# An Arginine Among Apolar Neighbors: A Minibinder for a NIPSNAP Domain Protein

The most distinctive residue of this site was an arginine on a helix of the target, a NIPSNAP domain-containing protein from Myxococcia. Its positive charge stood close to apolar surface, so a binder had to satisfy both.

Target sequence: MSDERGGDPIFVLDELVLVPGALEPFLEALEKDYRPGAEARGQRLLHRWVTPPTTAGGVAHTVVLVWQLRGVEGFWKMRSQNSTPEIAAWWADAGRFFVSRTRRWAAEADGLPALDALGRINA

Starting minibinder sequence: MSLSLEEIVKKAREGAREALRVLKEFGIKPEVMDLRFFILKKLAKDMGEKIAIIDKALTEVLQEYQSEEPLTEEIIDEIVEKVKKKLEEALS

Computed backbone of the complex, before any changes:
């Protein structure tokens, strides 16, 4: 399913190794304070995967967030929008929930942009 | 026809400095992880399939940095020098 603007989707993968017991409070903060703004900016949260896949109390979960963006244009727009101090402050404050955060960028295998196309950064 | 190590390192440095300039022009905070894209973009046409050797060296060096670590001139110099050393090993 193609996006009307910006071509095939680009994805952002956040991997967060949470401190023990932080799963529910992290997800609550994400859903209340971050996600609505992110989606208004065009960053749709597709998945909130959790490992280990259990509710055992006290374990340290790892969360994988999968955000969908509207193509290469959406990716660079997200990079510009997320460069504000407000976004940086939210993630810094959210650091109380996790010991590490890794962010990666991805595309569908059949929707990989050419290197030159990815490099076309529009304001 | 392949580039010399000196030419590869020069182009890698040019690509890395382009990341600082171009991303700032668009209001984007440059990050260390942007180097992979900008360096590969600078070298892709000149290296053909040999780009994999450069990408391997670069990704090994980039593993030493946090995924959203801010990019600076000092970090560019550090990364390019480490990449140069790995390429000396791989190409000799």
């Amino acid at each position: 399913m193609s996006d009307e603007r910006g071509g095939d989707p680009i994805f952002v993968l956040d991997e967060l190794v949470l401190v023990p017991g932080a799963l529910e409070p992290f997800l609550e903060a994400l859903e209340k304070d971050y996600r609505p703004g992110a989606e208004a900016r065009g960053q749709r949260l597709l998945h909130r995967w959790v490992t280990p896949p259990t509710t055992a109390g006290g374990v340290a979960h790892t969360v994988v967030l999968v955000w969908q963006l509207r193509g290469v244009e959406g990716f660079w727009k997200m990079r510009s929008q997320n460069s504000t101090p407000e976004i940086a402050a939210w993630w810094a404050d959210a650091g109380r929930f996790f010991v590490s955060r890794t962010r990666r960028w991805a595309a569908e295998a059949d929707g990989l942009p050419a290197l030159d196309a990815l490099g076309r950064i529009n304001a | 026809m392949s580039l010399s190590l000196e030419e590869i390192v020069k182009k890698a440095r040019e690509g890395a400095r382009e990341a600082l300039r171009v991303l700032k022009e668009f209001g984007i905070k440059p990050e260390v992880m942007d180097l992979r894209f900008f360096i590969l973009k600078k070298l892709a046409k000149d290296m053909g399939e040999k780009i994999a050797i450069i990408d391997k060296a670069l990704t090994e060096v980039l593993q030493e940095y946090q995924s959203e670590e801010p990019l600076t001139e000092e970090i560019i110099d550090e990364i390019v020098e480490k990449v140069k050393k790995k390429l000396e090993e791989a190409l000799s």

That arginine was the target's Arg79. In the starting design, the binder's Glu31 and Asp34 formed salt bridges with it, and the backbone of Lys29 hydrogen-bonded to it. Nearby, binder Leu23 packed against target Trp76, Phe26 against Ile121 and Asn122, and Phe37 against Leu115, Leu118 and Gly119. At the other end, binder Ser67 and Glu68 met the target strand carrying Arg101, Thr102 and Arg103.

Every structure and every effect on binding described here was computed by a prediction model, not measured in a laboratory; whether any design really binds is unknown. Each mutant was built from the best design so far, called the reference, and replaced it only if predicted to be better.

## Val22 to Asp, Asp34 to Gln, Glu68 to Pro

The mutant carrying Val22 to Asp, Asp34 to Gln and Glu68 to Pro was predicted to have far weaker affinity for the target, so the reference stood. Asp34, on helix 2, had paired with target Arg79; loop residue Glu68 had paired with Arg101, and Val22 had only grazed Ile121. The model found no dependable placement for the mutant. Neutral Gln34 could not offer Arg79 a charge, which may have contributed, but the mutations were not separated.

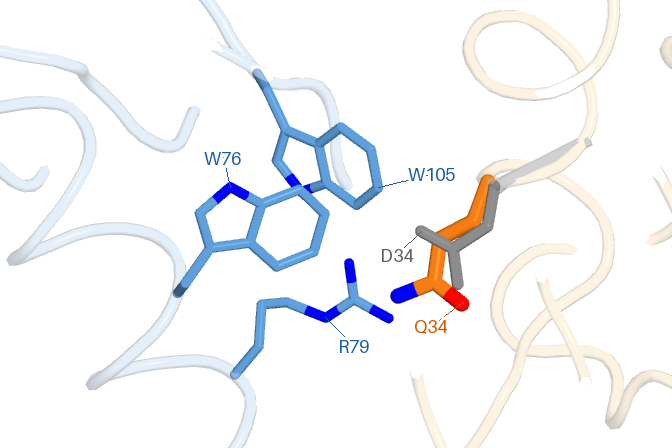
Binder Asp34 (gray) and its replacement Gln (orange), laid onto the earlier design's pose, near target Trp76, Arg79 and Trp105 (blue). The close-ups each come from a single predicted structure, whose polar contacts are dashed; the description keeps to bonds found in a majority of the models.

## Phe26 to Lys, Asp34 to Asn, Thr59 to Ala

With Phe26 to Lys, Asp34 to Asn and Thr59 to Ala, the binder's predicted hold on the target became much looser, and the reference was kept. Phe26, on helix 1, had packed against target Ile121 and Asn122, while Thr59 had no lasting contact. No trustworthy bound arrangement emerged. Asn34, like Gln before it, lacked the charge that had paired with Arg79, a possible cause that this combination could not isolate.

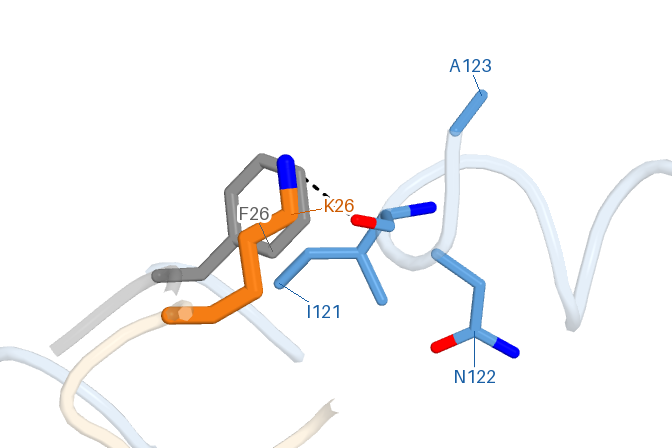
Binder Phe26 to Lys near target Ile121, Asn122 and Ala123.

## Gly15 to Ala, Glu31 to Ile, Leu40 to Met

The variant with Gly15 to Ala, Glu31 to Ile and Leu40 to Met was predicted to bind about as tightly as the reference, which was retained. In the loop before helix 2, Ile31 gave up the salt bridge with target Arg79 but packed on Arg79 and Trp105. Phe37 also reached Trp105, while losing Leu115 and Gly119. Residue 15 touched nothing on the target, and residue 40 only grazed Leu115. Apolar contact may have offset the lost charge pairing.

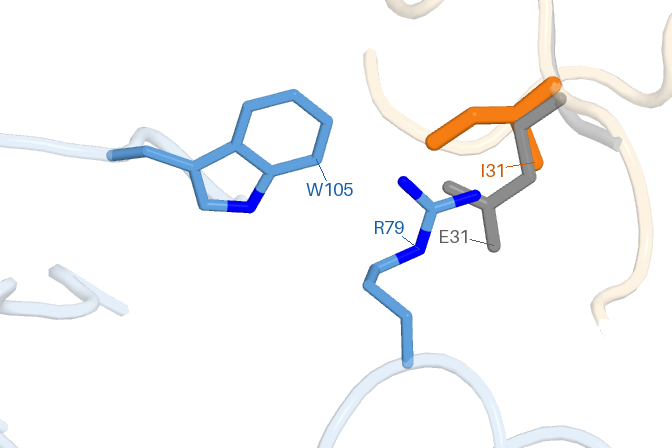
Binder Glu31 to Ile near target Arg79 and Trp105.

## Met33 to Phe, Thr59 to Ser, Gln66 to Asp

Met33 to Phe, Thr59 to Ser and Gln66 to Asp together were predicted to be an improvement, and this mutant became the reference. Met33, on helix 2, had made no steady contact; Phe33 packed against target Phe75, Arg103, Arg104 and Trp105. Phe37 gained Trp105, and Glu68 packed on Arg101. Residues 59 and 66 still lacked steady contacts in this model. The new aromatic surface at 33 was the likeliest contributor, though it was not tested alone.

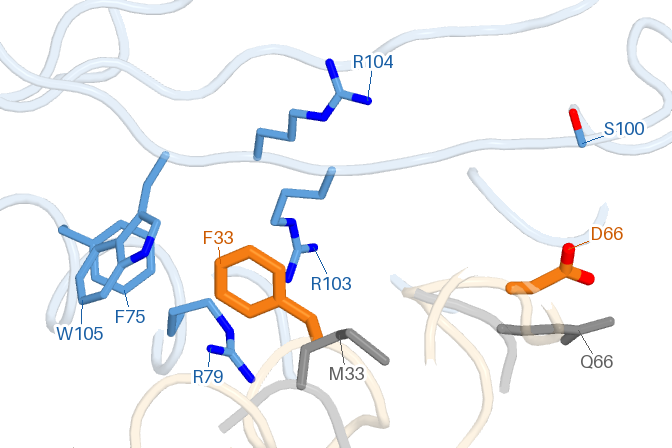
Binder Met33 to Phe and Gln66 to Asp near target Phe75, Arg79, Ser100, Arg103, Arg104 and Trp105.

## Leu40 to Arg, Ser59 to Asp, Asp66 to Glu

For Leu40 to Arg, Ser59 to Asp and Asp66 to Glu, the predicted call was much worse, and the reference held. Leu40, on helix 2, had lightly touched target Leu115; the other two had no steady contact. The mutant had no reliably modelled interface. A charged arginine beside an apolar leucine may have been costly, but the other mutations could also have mattered.

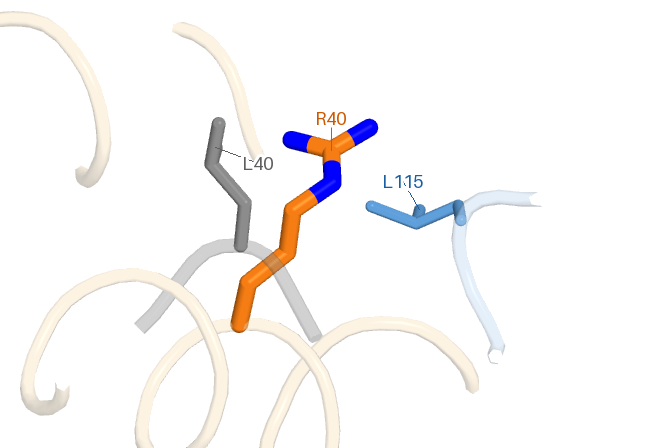
Binder Leu40 to Arg near target Leu115.

## Phe33 to Asp, Ser67 to Ile, Glu68 to Arg

The predicted binding call for Phe33 to Asp, Ser67 to Ile and Glu68 to Arg was a loss, leaving the reference in place. Asp33 merely brushed target Trp105, where Phe33 had packed broadly. Ile67 lost the side-chain hydrogen bond to the backbone of Arg103. Glu68 had paired with Arg103 despite lying near the like-charged Asp14; Arg68 instead hydrogen-bonded to Arg103's backbone and packed on Trp105. Elsewhere, Lys29's backbone bond to Arg79 and Phe37's packing on Trp105 disappeared. Small, charged Asp33 probably could not replace the aromatic contact.

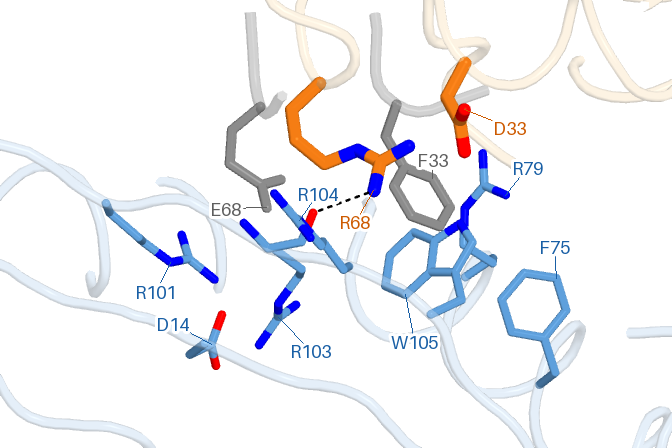
Binder Phe33 to Asp and Glu68 to Arg near target Asp14, Phe75, Arg79, Arg101, Arg103, Arg104 and Trp105.

## Phe26 to His, Ile28 to Glu, Phe37 to Leu

Phe26 to His, Ile28 to Glu and Phe37 to Leu were together predicted to weaken affinity severely, and the reference remained. Ile28, in the loop after helix 1, had packed on target Trp76, Arg79 and Ser80. Phe37, on helix 2, had covered Trp76, Trp105, Leu115, Leu118 and Gly119. The model could not settle how the mutant bound. Leu37 offered less side chain to cover that broad patch, one possible reason among three mutations.

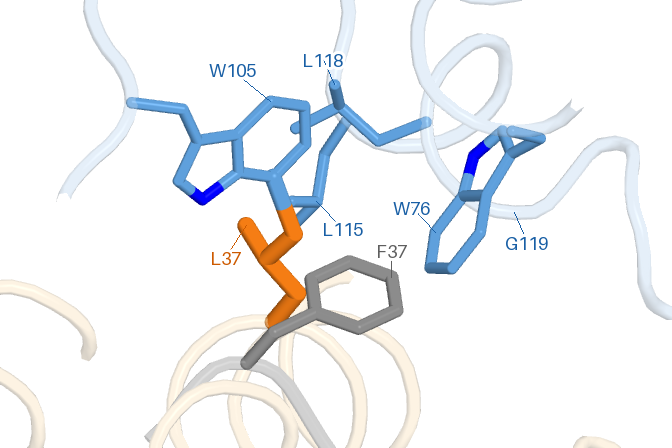
Binder Phe37 to Leu near target Trp76, Trp105, Leu115, Leu118 and Gly119.

## Ile8 to Val, Leu35 to Ile

Ile8 to Val with Leu35 to Ile was predicted to leave the binder's hold on the target much looser; the reference was unchanged. Neither position, on helix 1 and helix 2 respectively, contacted the target before or after. Yet Phe33 lost its packing on target Arg103 and Arg104, and Ser67 lost its hydrogen bond to Arg103's backbone. The contacts show what was lost, but not why such mild mutations disturbed it.

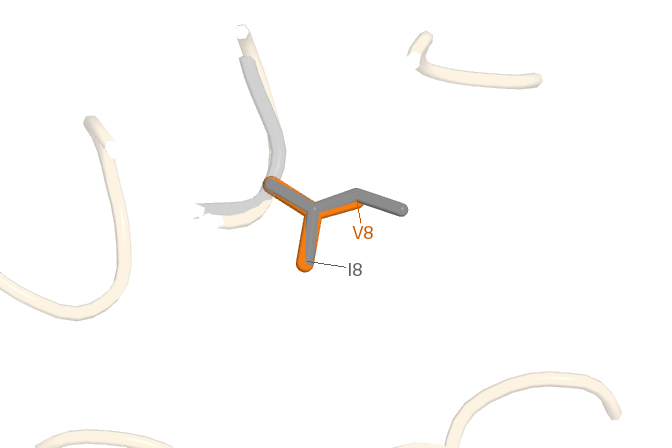
Binder Ile8 to Val, with the old binder laid onto the new pose and no target residue close enough to be drawn.

## Phe26 to Tyr, Ile28 to Leu, Phe38 to Tyr

The Phe26 to Tyr, Ile28 to Leu and Phe38 to Tyr variant was predicted to bind far less tightly than the reference, which stayed. Phe26 had packed on target Ile121 and Asn122, Ile28 on Trp76, Arg79 and Ser80, and Phe38 had lightly touched Trp76 and Ile121. The modelled complex was too uncertain to show replacement contacts. Leu28 was still apolar, so lost hydrophobicity there does not explain the result.

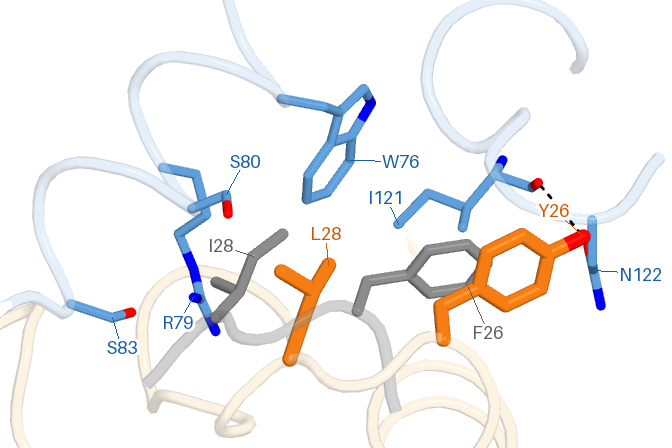
Binder Phe26 to Tyr and Ile28 to Leu near target Trp76, Arg79, Ser80, Ser83, Ile121 and Asn122.

## Gly27 to Thr, Ile28 to Thr, Phe33 to Trp

Gly27 to Thr, Ile28 to Thr and Phe33 to Trp were predicted to be a large regression, and the reference persisted. Gly27 had skimmed target Ser80 and Ser83, while Ile28 and Phe33 had both packed firmly. The mutant yielded no interface worth reading in detail. Thr28 was smaller and more polar than isoleucine, perhaps a poorer partner for Trp76, but Trp33 was equally unseparated as a cause.

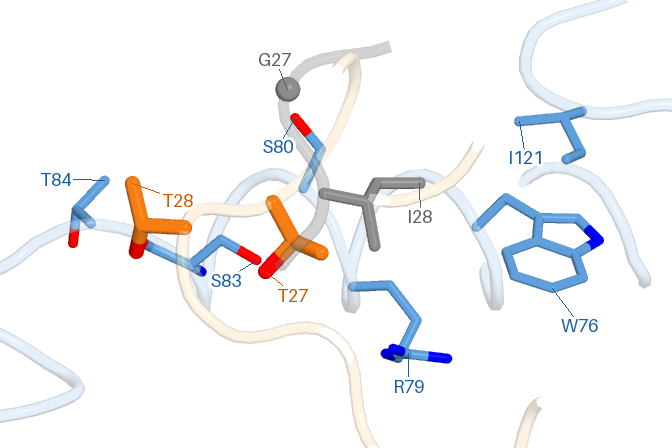
Binder Gly27 to Thr and Ile28 to Thr, laid onto the earlier design's pose, near target Trp76, Arg79, Ser80, Ser83, Thr84 and Ile121.

## Lys29 to Ser, Glu68 to Met

For Lys29 to Ser with Glu68 to Met, the predicted call was better, and the pair was carried forward in a new reference. Loop residue 29 kept its backbone hydrogen bonds to target Arg79 and Ser83. Met68 gave up Glu68's salt bridge with Arg103 but packed on Trp91, Arg101 and Arg103, and Ser67 now packed on Arg103. Removing a negative charge from near Asp14 while adding apolar contact may have helped, though Ser29's share is unknown.

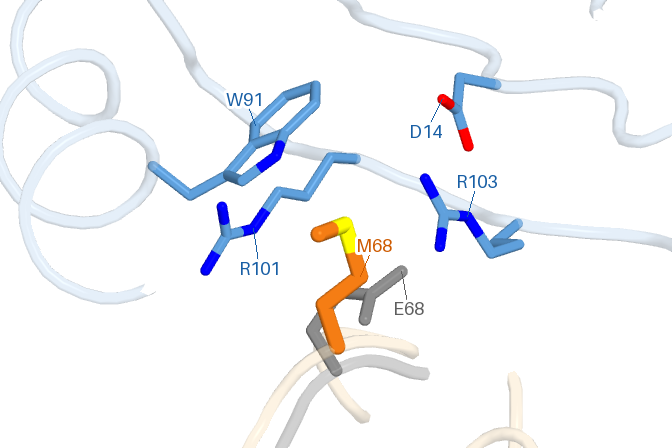
Binder Glu68 to Met near target Asp14, Trp91, Arg101 and Arg103.

## Phe37 to Trp, Lys41 to Glu

The predicted binding call for Phe37 to Trp with Lys41 to Glu was a loss, so the reference was kept. Phe37 had packed on target Trp105, Leu115, Leu118 and Gly119; Trp37 retained only Trp105. Farther along helix 2, Lys41 had brushed Leu115, whereas Glu41 packed on the like-charged Asp116. Ile28 gained Ile121 and Leu40 gained Leu115, but Ser67 lost its packing on Arg103. Tryptophan's extra bulk may have suited the patch poorly.

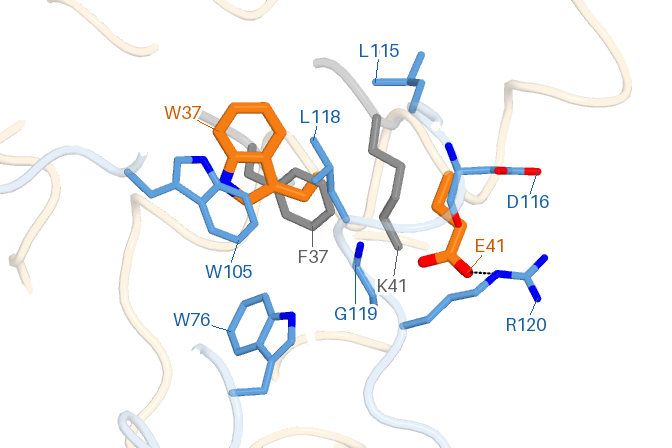
Binder Phe37 to Trp and Lys41 to Glu near target Trp76, Trp105, Leu115, Asp116, Leu118, Gly119 and Arg120.

## Pro30 to Gln, Phe33 to Gln

Pro30 to Gln and Phe33 to Gln were predicted to weaken affinity greatly, and the reference stood. Gln33 packed only on target Trp105, losing Phe75, Arg103 and Arg104; Gln30 lost a faint touch on Arg79. Ser29 gained a hydrogen bond to Ser83, but Glu31's salt bridge with Arg79, Phe37's packing on Trp105 and Ser67's bond to Arg103's backbone all vanished. Polar Gln33 probably made a poor substitute for an aromatic ring.

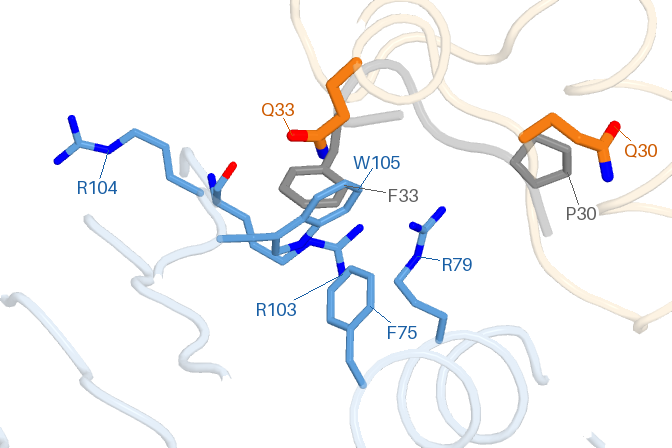
Binder Pro30 to Gln and Phe33 to Gln near target Phe75, Arg79, Arg103, Arg104 and Trp105.

## Phe26 to Lys, Leu40 to Ile, Ser67 to Asn

With Phe26 to Lys, Leu40 to Ile and Ser67 to Asn, the binder's predicted hold became tighter, and this mutant became the reference. Lys26 still packed on target Ile121, as Phe26 had. Asn67 preserved the packing on Thr102 and Arg103 and the side-chain hydrogen bond to Arg103's backbone. Ile40 lost only a faint touch on Leu115, and Ile28 gained Ala123. These small differences do not clearly explain the gain.

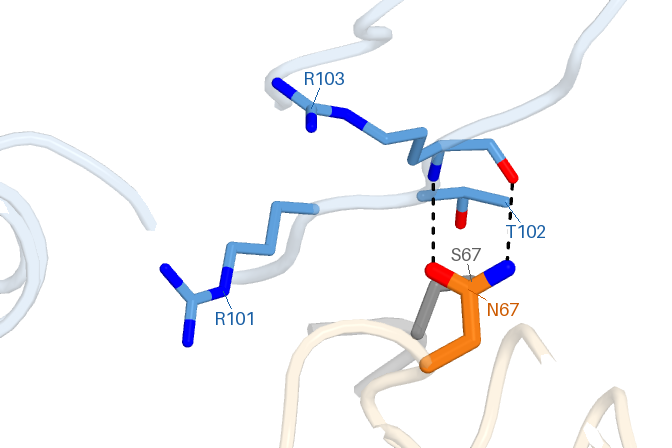
Binder Ser67 to Asn near target Arg101, Thr102 and Arg103.

## Lys26 to Ala, Asp34 to Glu, Met68 to Gln

The Lys26 to Ala, Asp34 to Glu and Met68 to Gln variant was predicted to bind far less tightly than the reference, which remained. Lys26 had packed on target Ile121, Asp34 had paired with Arg79, and Met68 had packed on Trp91, Arg101 and Arg103. The model gave no convincing pose. Glu34 kept the negative charge, so charge loss there cannot be blamed; the more polar Gln68 may have suited Trp91 less well.

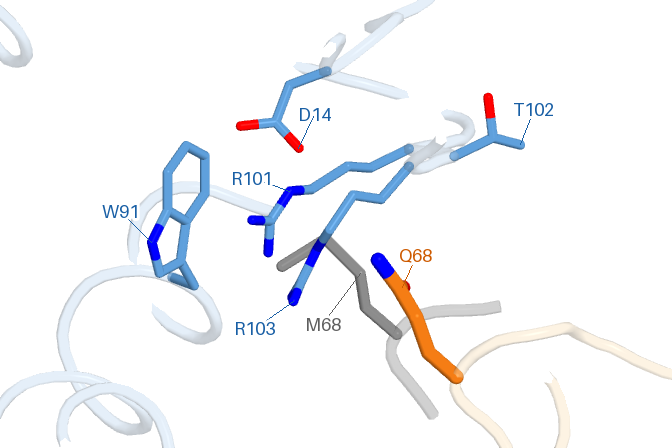
Binder Met68 to Gln near target Asp14, Trp91, Arg101, Thr102 and Arg103.

## Phe33 to Asn, Asn67 to Ser, Met68 to Glu

Phe33 to Asn, Asn67 to Ser and Met68 to Glu were predicted to be a large regression from the reference, which was retained. Asn33 hydrogen-bonded to target Arg103's backbone and packed on Trp105, but lost Phe75 and Arg104. Ser67 only skimmed Thr102 and Arg103. Glu68 formed salt bridges with Arg101 and Arg103 but lost Trp91. Phe38 gained Ile121, while Phe37 lost Trp105 and Asp66 lost its packing and salt bridge with Arg101. The new polar contacts apparently did not repay the lost aromatic packing.

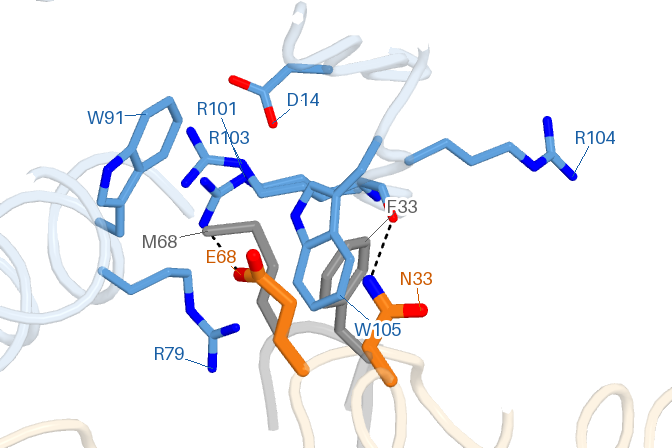
Binder Phe33 to Asn and Met68 to Glu near target Asp14, Arg79, Trp91, Arg101, Arg103, Arg104 and Trp105.

## Leu23 to Met, Ile28 to Leu, Asp66 to Tyr

For Leu23 to Met, Ile28 to Leu and Asp66 to Tyr, the predicted call was far worse, and the reference held. Leu23 had packed on target Trp76, Ile28 on Arg79, Ser80 and Ala123, and Asp66 had formed a salt bridge with Arg101. No firm binding arrangement was recovered. Tyr66 lacked the charge to pair with Arg101, a plausible but unisolated cause.

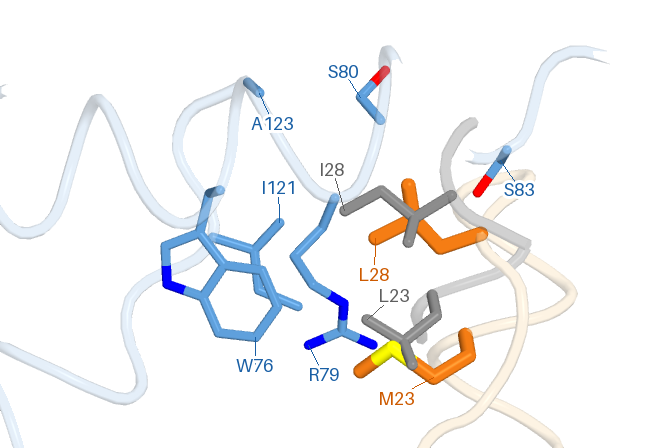
Binder Leu23 to Met and Ile28 to Leu near target Trp76, Arg79, Ser80, Ser83, Ile121 and Ala123.

## Lys41 to Tyr, Met68 to Arg

The predicted binding call for Lys41 to Tyr with Met68 to Arg was a heavy loss, and the reference survived. Tyr41 packed on target Leu115 and Gly119, more than Lys41 had managed. Arg68 still packed on Arg101 and Arg103 but lost Trp91. Phe37 lost Leu115, and Asp66 lost its contacts with Arg101. Repulsion between Arg68 and the target's arginines probably contributed.

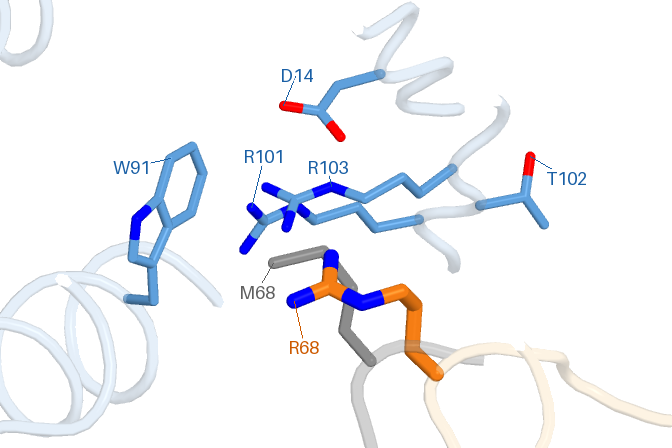
Binder Met68 to Arg near target Asp14, Trp91, Arg101, Thr102 and Arg103.

## Gly27 to Asn, Ser29 to Thr, Phe37 to Met

Gly27 to Asn, Ser29 to Thr and Phe37 to Met were together predicted to weaken affinity sharply, so the reference was not replaced. Asn27 touched target Ser80 and Ser83 as faintly as glycine had. Thr29 kept the backbone bonds to Arg79 and Ser83 and added a hydrogen bond to Ser83. Met37 gained Trp76 and kept Leu115, Leu118 and Gly119, but lost Trp105. Met68 gained Thr102, while Phe33 lost Arg103 and Arg104, and Asp66 lost its packing on Arg101. Methionine's lack of an aromatic ring may have mattered at 37.

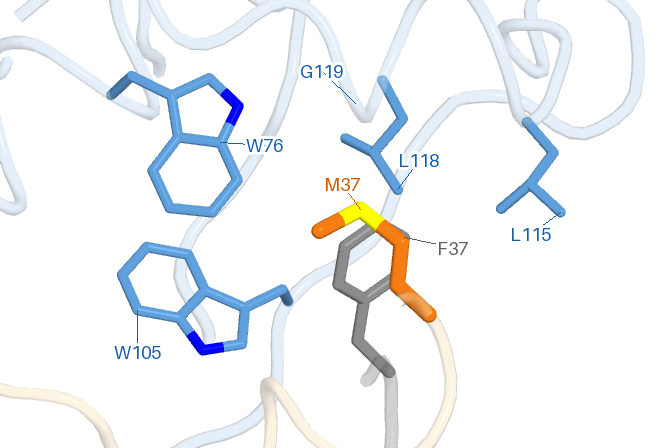
Binder Phe37 to Met near target Trp76, Trp105, Leu115, Leu118 and Gly119.

## The final design

The overall best was therefore the mutant that introduced Lys26, Ile40 and Asn67, on top of the earlier Phe33, Ser59, Asp66, Ser29 and Met68. It was predicted to bind far better than the starting design.

Final binder sequence: MSLSLEEIVKKAREGAREALRVLKEKGISPEVFDLRFFIIKKLAKDMGEKIAIIDKALSEVLQEYDNMEPLTEEIIDEIVEKVKKKLEEALS

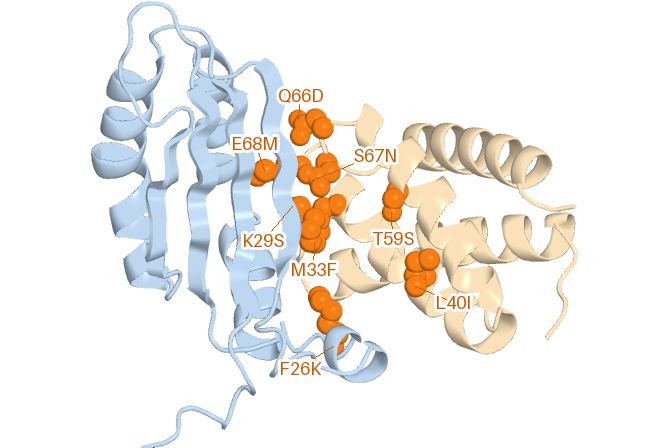
The whole final complex, with the target in pale blue, the binder in pale orange and the side chains that differ from the start as orange spheres.

## What this target wants from a binder

The predictions favored an aromatic core on the binder's helix 2. Phe33 served target Phe75, Arg103, Arg104 and Trp105; Asp, Gln, Asn and Trp there all appeared in losing mutants. Phe37 served Trp105, Leu115, Leu118 and Gly119, and Leu, Trp and Met fared no better. Beside them, Leu23 and Ile28 supplied apolar contact; Glu, Thr and even Leu at 28 came with losses.

Around target Arg79, the predictions favored keeping Asp34, since Gln, Asn and Glu all accompanied large losses. Glu31 looked less essential, because Ile came through in a neutral mutant. Position 29 worked through its backbone and accepted Ser.

Against the target's arginine-bearing strand, Met at 68 was favored over Glu, Gln or Arg, Asp66 paired with Arg101, and a small polar Ser or Asn at 67 could bond to Arg103's backbone. Position 26 accepted Lys or Phe in successful references, although Lys also occurred in one failed combination.

The predictions advised against Arg at 40, Glu or Tyr at 41, and casual changes at positions 8 and 35, which never touched the target. Most mutations were tested in company, so these remain preferences of a model, not proven rules.